Editing a minibinder against a DUF2442 domain-containing protein

The target is a DUF2442 domain-containing protein from Pseudomonadota.

Target sequence: MAIQATVTTVYGEERLLYIRLNNMETSNHGVTSQAKFRGFLSMEAYDNKNHFMWEQDIEFIADVSQPLWPQAYEALKAEADLTDAVDLMD

Starting binder: MKVRVRIVVEDEETGEKKETVFIVEDEDELENFLANVSFSYLIDKFPELRELLLKPDPTVRIDLEIV

Predicted starting complex, target first:
Amino acid sequence: MAIQATVTTVYGEERLLYIRLNNMETSNHGVTSQAKFRGFLSMEAYDNKNHFMWEQDIEFIADVSQPLWPQAYEALKAEADLTDAVDLMD
Amino acid sequence: MKVRVRIVVEDEETGEKKETVFIVEDEDELENFLANVSFSYLIDKFPELRELLLKPDPTVRIDLEIV
């Protein structure tokens, strides 16, 4: 599960990256959840354990009775200014 | 590809933690897990986590690492 979107890298360059959810912390009912996303040059860069070039922590309210991973990606797209975000099939 | 999945559940009131760690080598299996993981999924699939997940205020952390 991943998205492709243009972000400003840690080097200050705007670049289209392969973005994956790296880790999540979720608490029950009324407590904000946190998700850490990382952006890589490509799926191959991720698969080869290359260092990420962009990282974003987001906060969202999760419905823990529903799949968590999709909720975090929707929250990222809604919170971050990712106007060109495309869901990738993996 | 091999991905290590670490799941930690903590009872915030007591500080008690339970953990499970497993490796997924099949990309389709990993995607199916990620598409379905919820608290109820964890309760059903991981009996060792169940007790803490049924507490009023559990915290769940999920980490993925390519190995």

All structures and binding outcomes here are computed predictions, not laboratory measurements.

Our first mutant carries L30S and L64F. The binder's L30 grazes the target's R20, while L64, on a strand, makes a backbone hydrogen bond with the target's N22 and rests against its W69. Do these edits sacrifice binding strength? Yes, predicted strength falls sharply, so the starting design remains the incumbent, our best so far. S30 has no stable contact, and F64 keeps W69 but loses the backbone bond. The ring may disturb the strand pairing, though either edit could be responsible.

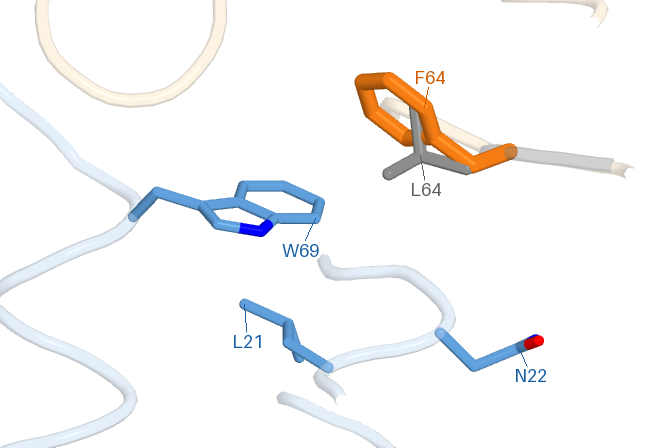
L64F beside the target's L21, N22 and W69, with the old side chain gray, the new one orange and target residues blue. Dashes in these pictures mark polar contacts in a single prediction; some don't hold up in repeat predictions, and the text doesn't count them.

The binder's loop residue S38 touches the target's Q66, and I66 lies against the target's Y46, D47 and K49. How do S38T and I66L alter the interaction? The modelled interaction is diminished, and both are dropped. T38 adds the target's S65 and P67, while L66 keeps the same partners, so the contacts do not explain the decline.

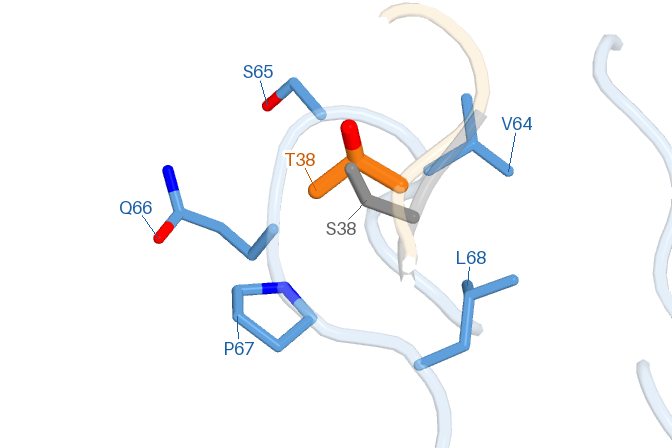
S38T with the target's loop and helix residues V64 to L68.

The binder's E27 sits near the target's D90, acid beside acid, and P58 leans on the target's N28. What do E27K and P58V do to binding? They enhance predicted binding, and this mutant becomes the incumbent. K27 forms a salt bridge with the target's D47, and V58 pairs backbone to backbone with N28. The binder's K55 also gains a bond to N28, and its E31 a salt bridge to the target's R20. Both edits plausibly help: lysine relieves a repulsion, and valine supplies the backbone NH that proline lacks.

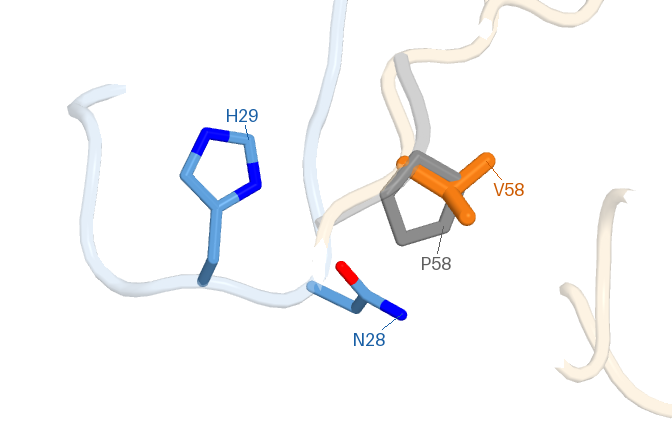
P58V with the target's N28 and H29.

Now take F39L with L64F. The binder's F39 nestles among the target's T26, N28, V64 and L68, while L64 holds the target's N22 and W69. Does this mutant lose affinity? Yes, predicted affinity is lost, and the incumbent stands. L39 no longer reaches T26 or L68, and F64 again loses the backbone bond to N22. That repetition casts suspicion on a bulky ring at 64, without isolating it.

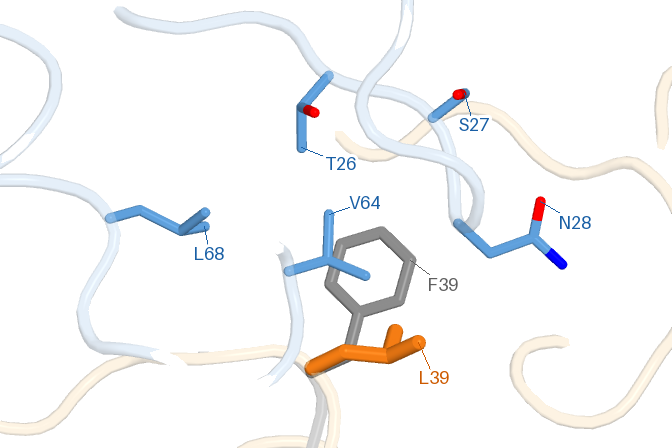
F39L among the target's T26, S27, N28, V64 and L68.

The binder's S38 touches the target's Q66, and K55 has a backbone hydrogen bond to the target's N28. What would you expect from S38H and K55L? Expect roughly unchanged binding, so neither is kept. H38 adds the target's S65, and L55 retains the bond, which presumably needs no particular side chain. The binder's F39 slips off the target's T26 and L68 at no apparent cost.

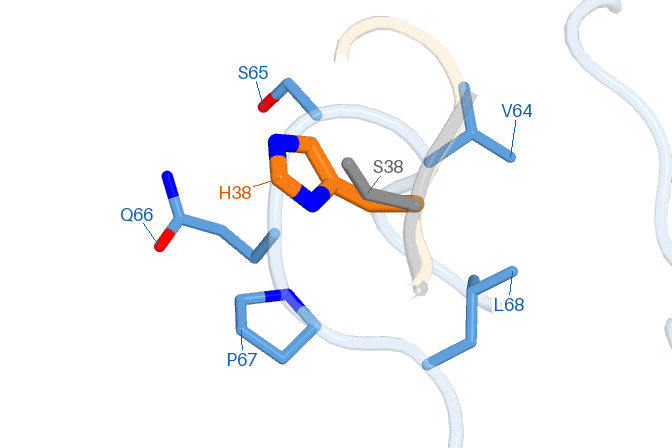
S38H with the target's residues V64 to L68.

On the binder's first helix, E31 bonds to the backbone of the target's M1, bridges to its R20 and touches its D90; L34 rests on the target's W69. Could E31S and L34F boost binding? No, predicted binding drops steeply, and both are discarded. S31 has no lasting contact, F34 still meets W69, and the binder's F39 loses the target's L68. The ring may be too bulky here, perhaps compounding the loss of polar contacts.

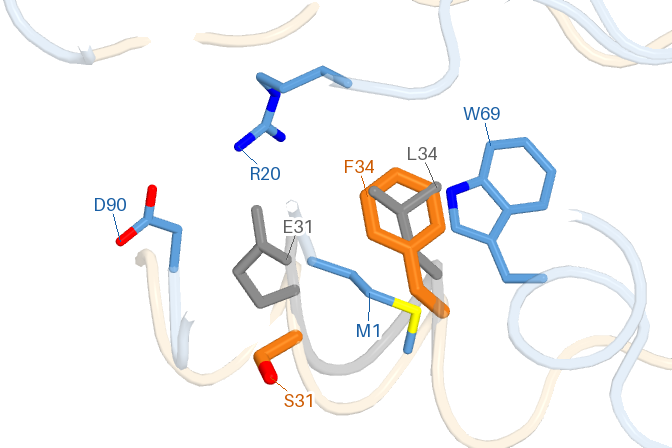
L34F and E31S with the target's M1, R20, W69 and D90.

Consider L30Y and K55Y, where L30 brushes the target's R20 and K55 bonds to its N28. Do they sacrifice strength? No, predicted strength is preserved, and the incumbent stays. Y30 gains a hydrogen bond to the target's Y46, and Y55 keeps the backbone bond. An added hydrogen bond may do little more than replace one with water.

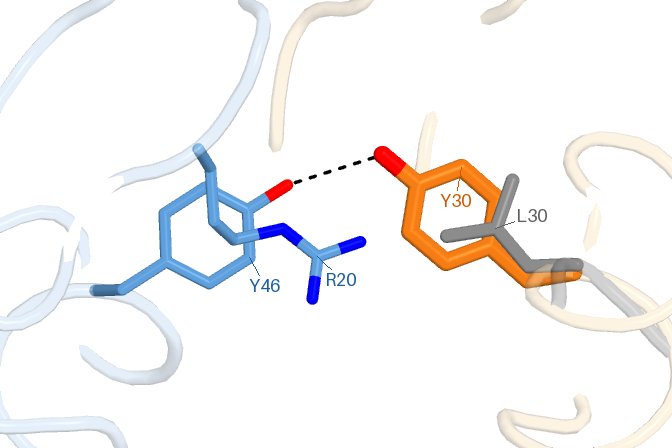
L30Y with the target's R20 and Y46.

The binder's A35 only skims the target's M1 and P67, and D57 lies against its H29. How do A35E and D57N alter the interaction? They leave the modelled interaction essentially unaltered and are not adopted. Both new residues keep the old contacts, suggesting that charge matters little at these spots.

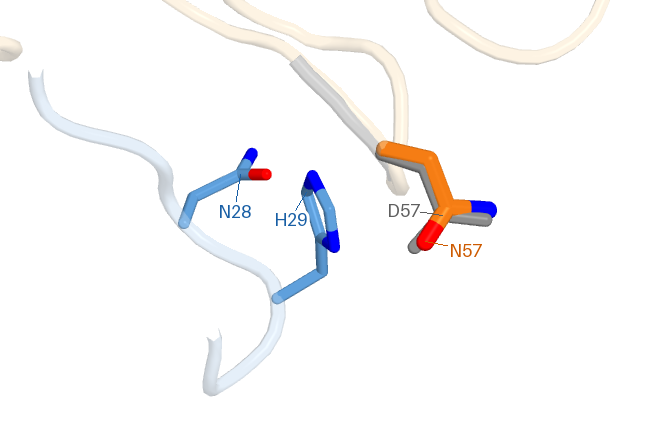
D57N with the target's N28 and H29.

Next come S38N and R50K; S38 touches the target's Q66, while R50 has no regular partner. What do they do to binding? Predicted binding is about the same, so we keep the incumbent. N38 adds a hydrogen bond to the backbone of the target's S65, K50 stays unengaged, and the binder's F39 loses the target's T26 and L68. Extra contacts at 38 have yet to bring a gain.

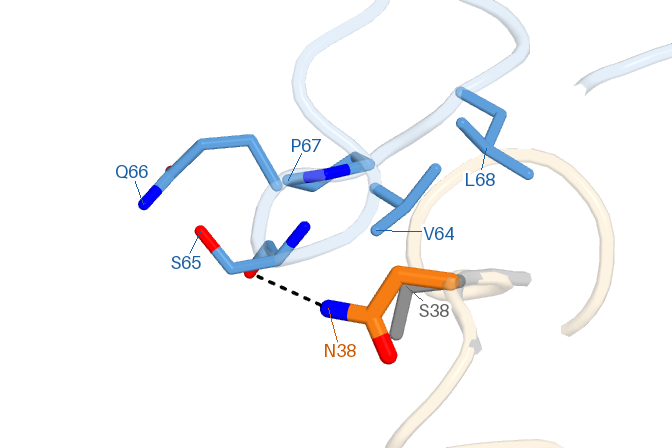
S38N with the target's residues V64 to L68.

The binder's E31 engages the target's M1, R20 and D90, and I66 now touches its Y46 and K49. Does a mutant with E31H and I66L lose affinity? No, predicted affinity is preserved, though neither edit is kept. H31 makes only glancing contacts, and L66 adds the target's D47. Losing the bonds of E31 can evidently be tolerated, as can leucine at 66. That shifts suspicion for the earlier declines toward L34F and S38T, although the accompanying edits differ.

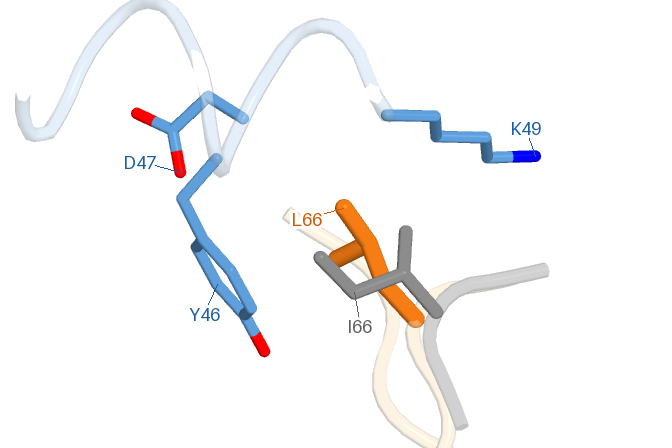
I66L with the target's Y46, D47 and K49.

What would you expect from F39M and P56D, given that F39 sits among the target's T26, N28, V64 and L68, and P56 grazes its N28 and H29? Expect little change in binding; the incumbent holds. M39 trades T26 and L68 for the target's S27 and keeps the backbone bond to the target's V64, while D56 remains marginal. A flexible hydrophobic chain seems able to stand in for the ring.

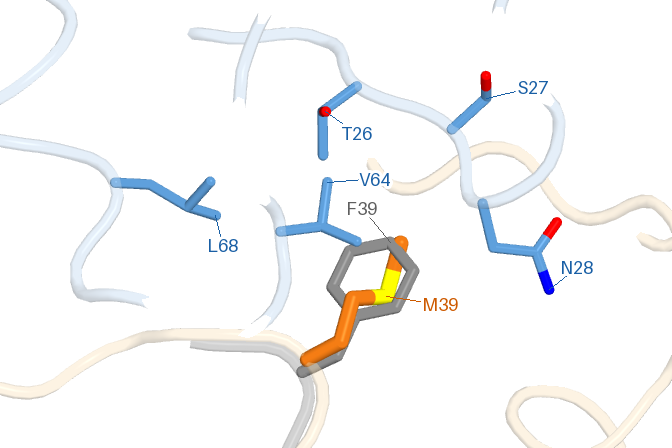
F39M among the target's T26, S27, N28, V64 and L68.

The binder's I43, on its second helix, makes no consistent target contact, and I66 meets the target's Y46 and K49. Could I43K and I66V boost binding? Yes, predicted binding improves, and both pass into a new incumbent. K43 is equally unengaged and V66 has the same partners, so the contacts offer no explanation.

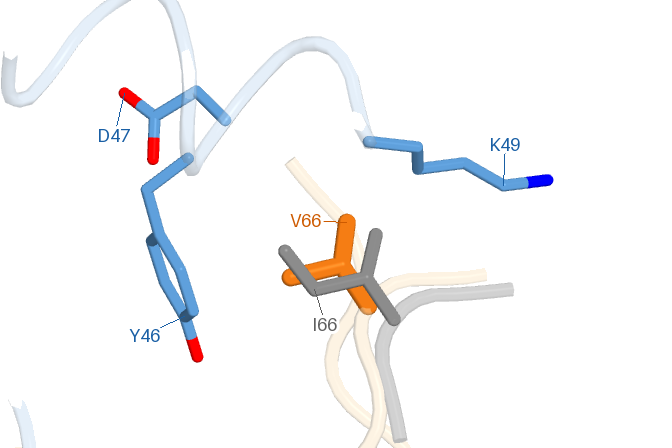
I66V with the target's Y46, D47 and K49.

Now try L30F and D63N, with L30 barely reaching the target's R20 and D63 lying on its N23. Is strength sacrificed? No, computed strength holds level, and the incumbent is unchanged. F30 brushes the target's R20 and Y46, and N63 keeps N23, which apparently needs no charged partner. The binder's K27 loses its bridge to the target's D47, suggesting that this particular pairing is dispensable.

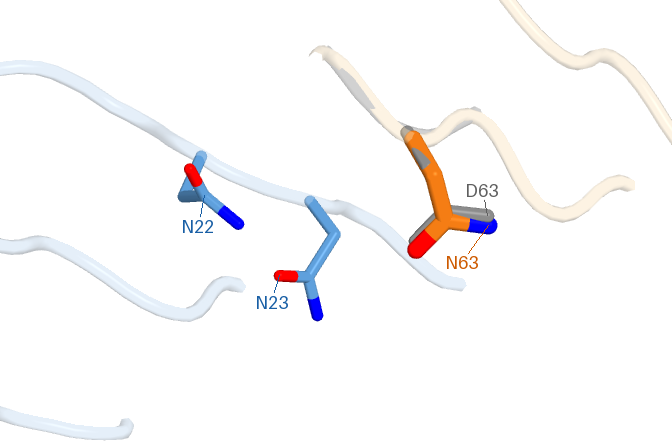
D63N with the target's N22 and N23.

The binder's D57 touches the target's H29, and R61 forms a salt bridge with its E25. How do D57K and R61H alter the interaction? The predicted interaction hardly moves, and we leave both behind. K57 still touches H29 despite the reversed charge, and H61 exchanges E25 for the target's N23. Neither original charge seems essential.

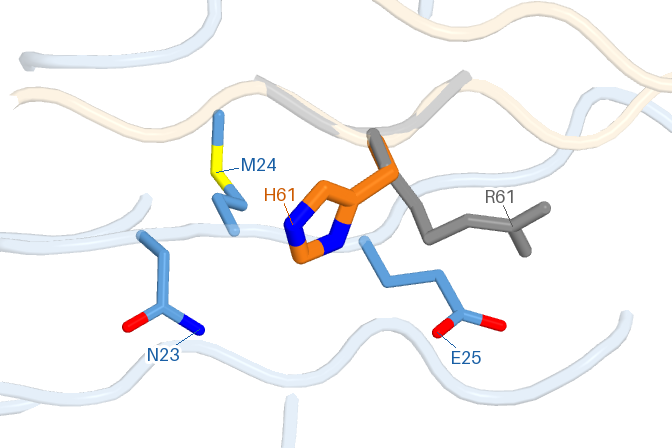
R61H with the target's N23, M24 and E25.

Take K2R, L34E, V60A and L64V together. K2 has no steady partner, L34 and L64 rest on the target's W69, and V60 and L64 make backbone bonds with its T26 and N22 respectively. What do these edits do to binding? They enhance predicted binding, and all join the incumbent. E34 still touches W69, now hydrogen bonds to it and to the backbone of the target's M1, and forms a salt bridge with the target's R20. A60 and V64 preserve the strand pairing, and R2 stays unengaged. The glutamate's new network is an appealing explanation, but no mutant separates it from the other edits.

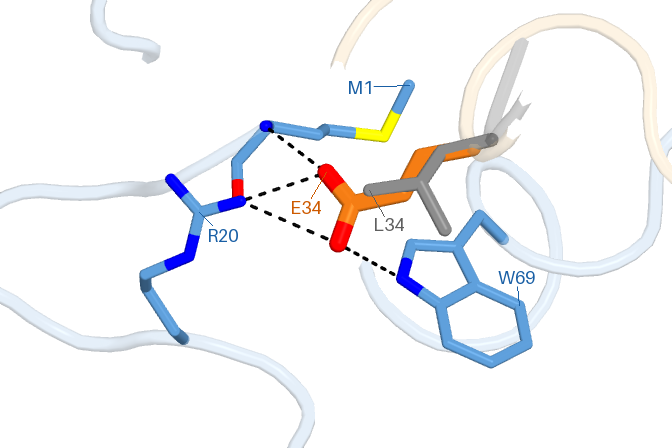
L34E with the target's M1, R20 and W69.

The binder's loop residues E12 and D57 both neighbor the target's H29, E12 only faintly. Does a mutant with E12L and D57A lose affinity? No, predicted affinity is preserved, and the incumbent remains. L12 grazes the target's S27, A57 still touches H29, and the binder's R61 loses its salt bridge. Position 57 appears indifferent to the side chains tried.

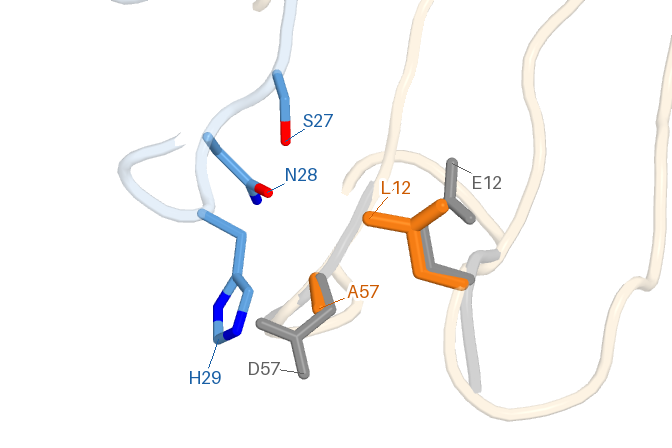
D57A and E12L with the target's S27, N28 and H29.

The binder's A60 pairs with the backbone of the target's T26, and V67 just reaches its K49. What would you expect from A60H and V67Y? Expect weaker binding, so both are rejected. H60 keeps the pairing and presses against T26, Y67 gains a backbone bond to K49, and the binder's F39 loses T26. Histidine may crowd a space that accommodates alanine or valine, though Y67 could contribute.

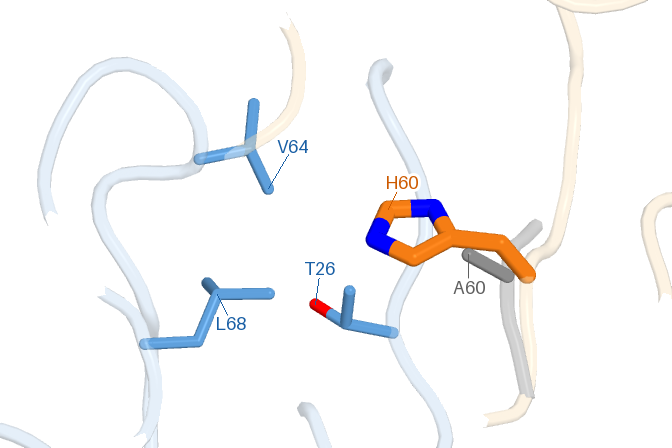
A60H with the target's T26, V64 and L68.

The binder's E31 engages the target's M1, R20 and D90, while I62 pairs with the backbone of its M24 and touches its W69. Could E31D and I62W boost binding? No, they reduce predicted binding, and the incumbent stays. The shorter D31 keeps only M1. W62 adds contacts with the target's M24, L68 and T26, but the binder's F39, D63 and V64 lose T26, N23 and W69 respectively. Since histidine was tolerated at 31, crowding by tryptophan is the likelier cause.

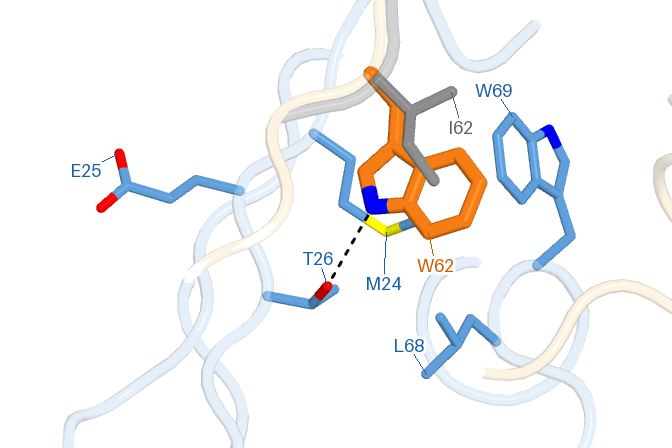
I62W among the target's M24, E25, T26, L68 and W69.

The best design overall carries K2R, E27K, L34E, I43K, P58V, V60A, L64V and I66V. It is predicted to bind far better than the start, with a confidently modelled interface.

Final binder: MRVRVRIVVEDEETGEKKETVFIVEDKDELENFEANVSFSYLKDKFPELRELLLKPDVTARIDVEVV

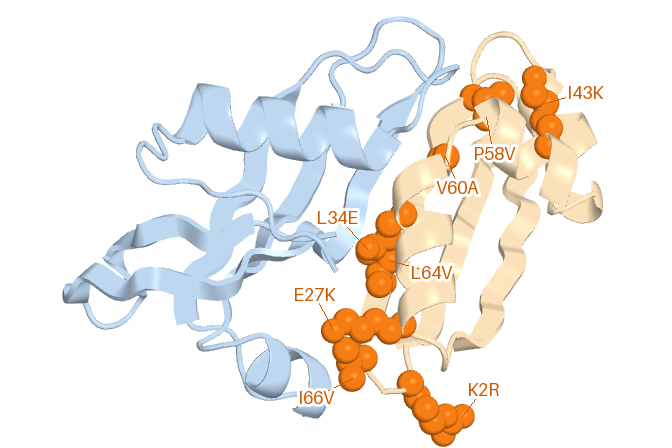
The final complex, with the target pale blue, the binder pale orange and side chains that differ from the start as orange spheres.

So what does this target want? The predictions favor a binder strand whose positions 58, 60, 62 and 64 pair with the backbone of the target's N28, T26, M24 and N22. They favor valine over proline at 58 and compact aliphatic side chains at 60, 62 and 64, the latter two against the target's W69, with valine at 66 against its Y46 and K49. The binder's V37 and F39 add backbone bonds to the target's L68 and V64, and either phenylalanine or methionine serves at 39.

On the binder's first helix, the favored design has lysine at 27, finally paired with the target's D90, and glutamates at 31 and 34 facing the target's M1 and R20. Binder positions 55 and 57 tolerate varied side chains. The predictions argue against an acid at 27, threonine at 38, and bulky rings at 34, 60, 62 or 64, even where these add contacts. Because edits always came in combination, each of these preferences remains an inference.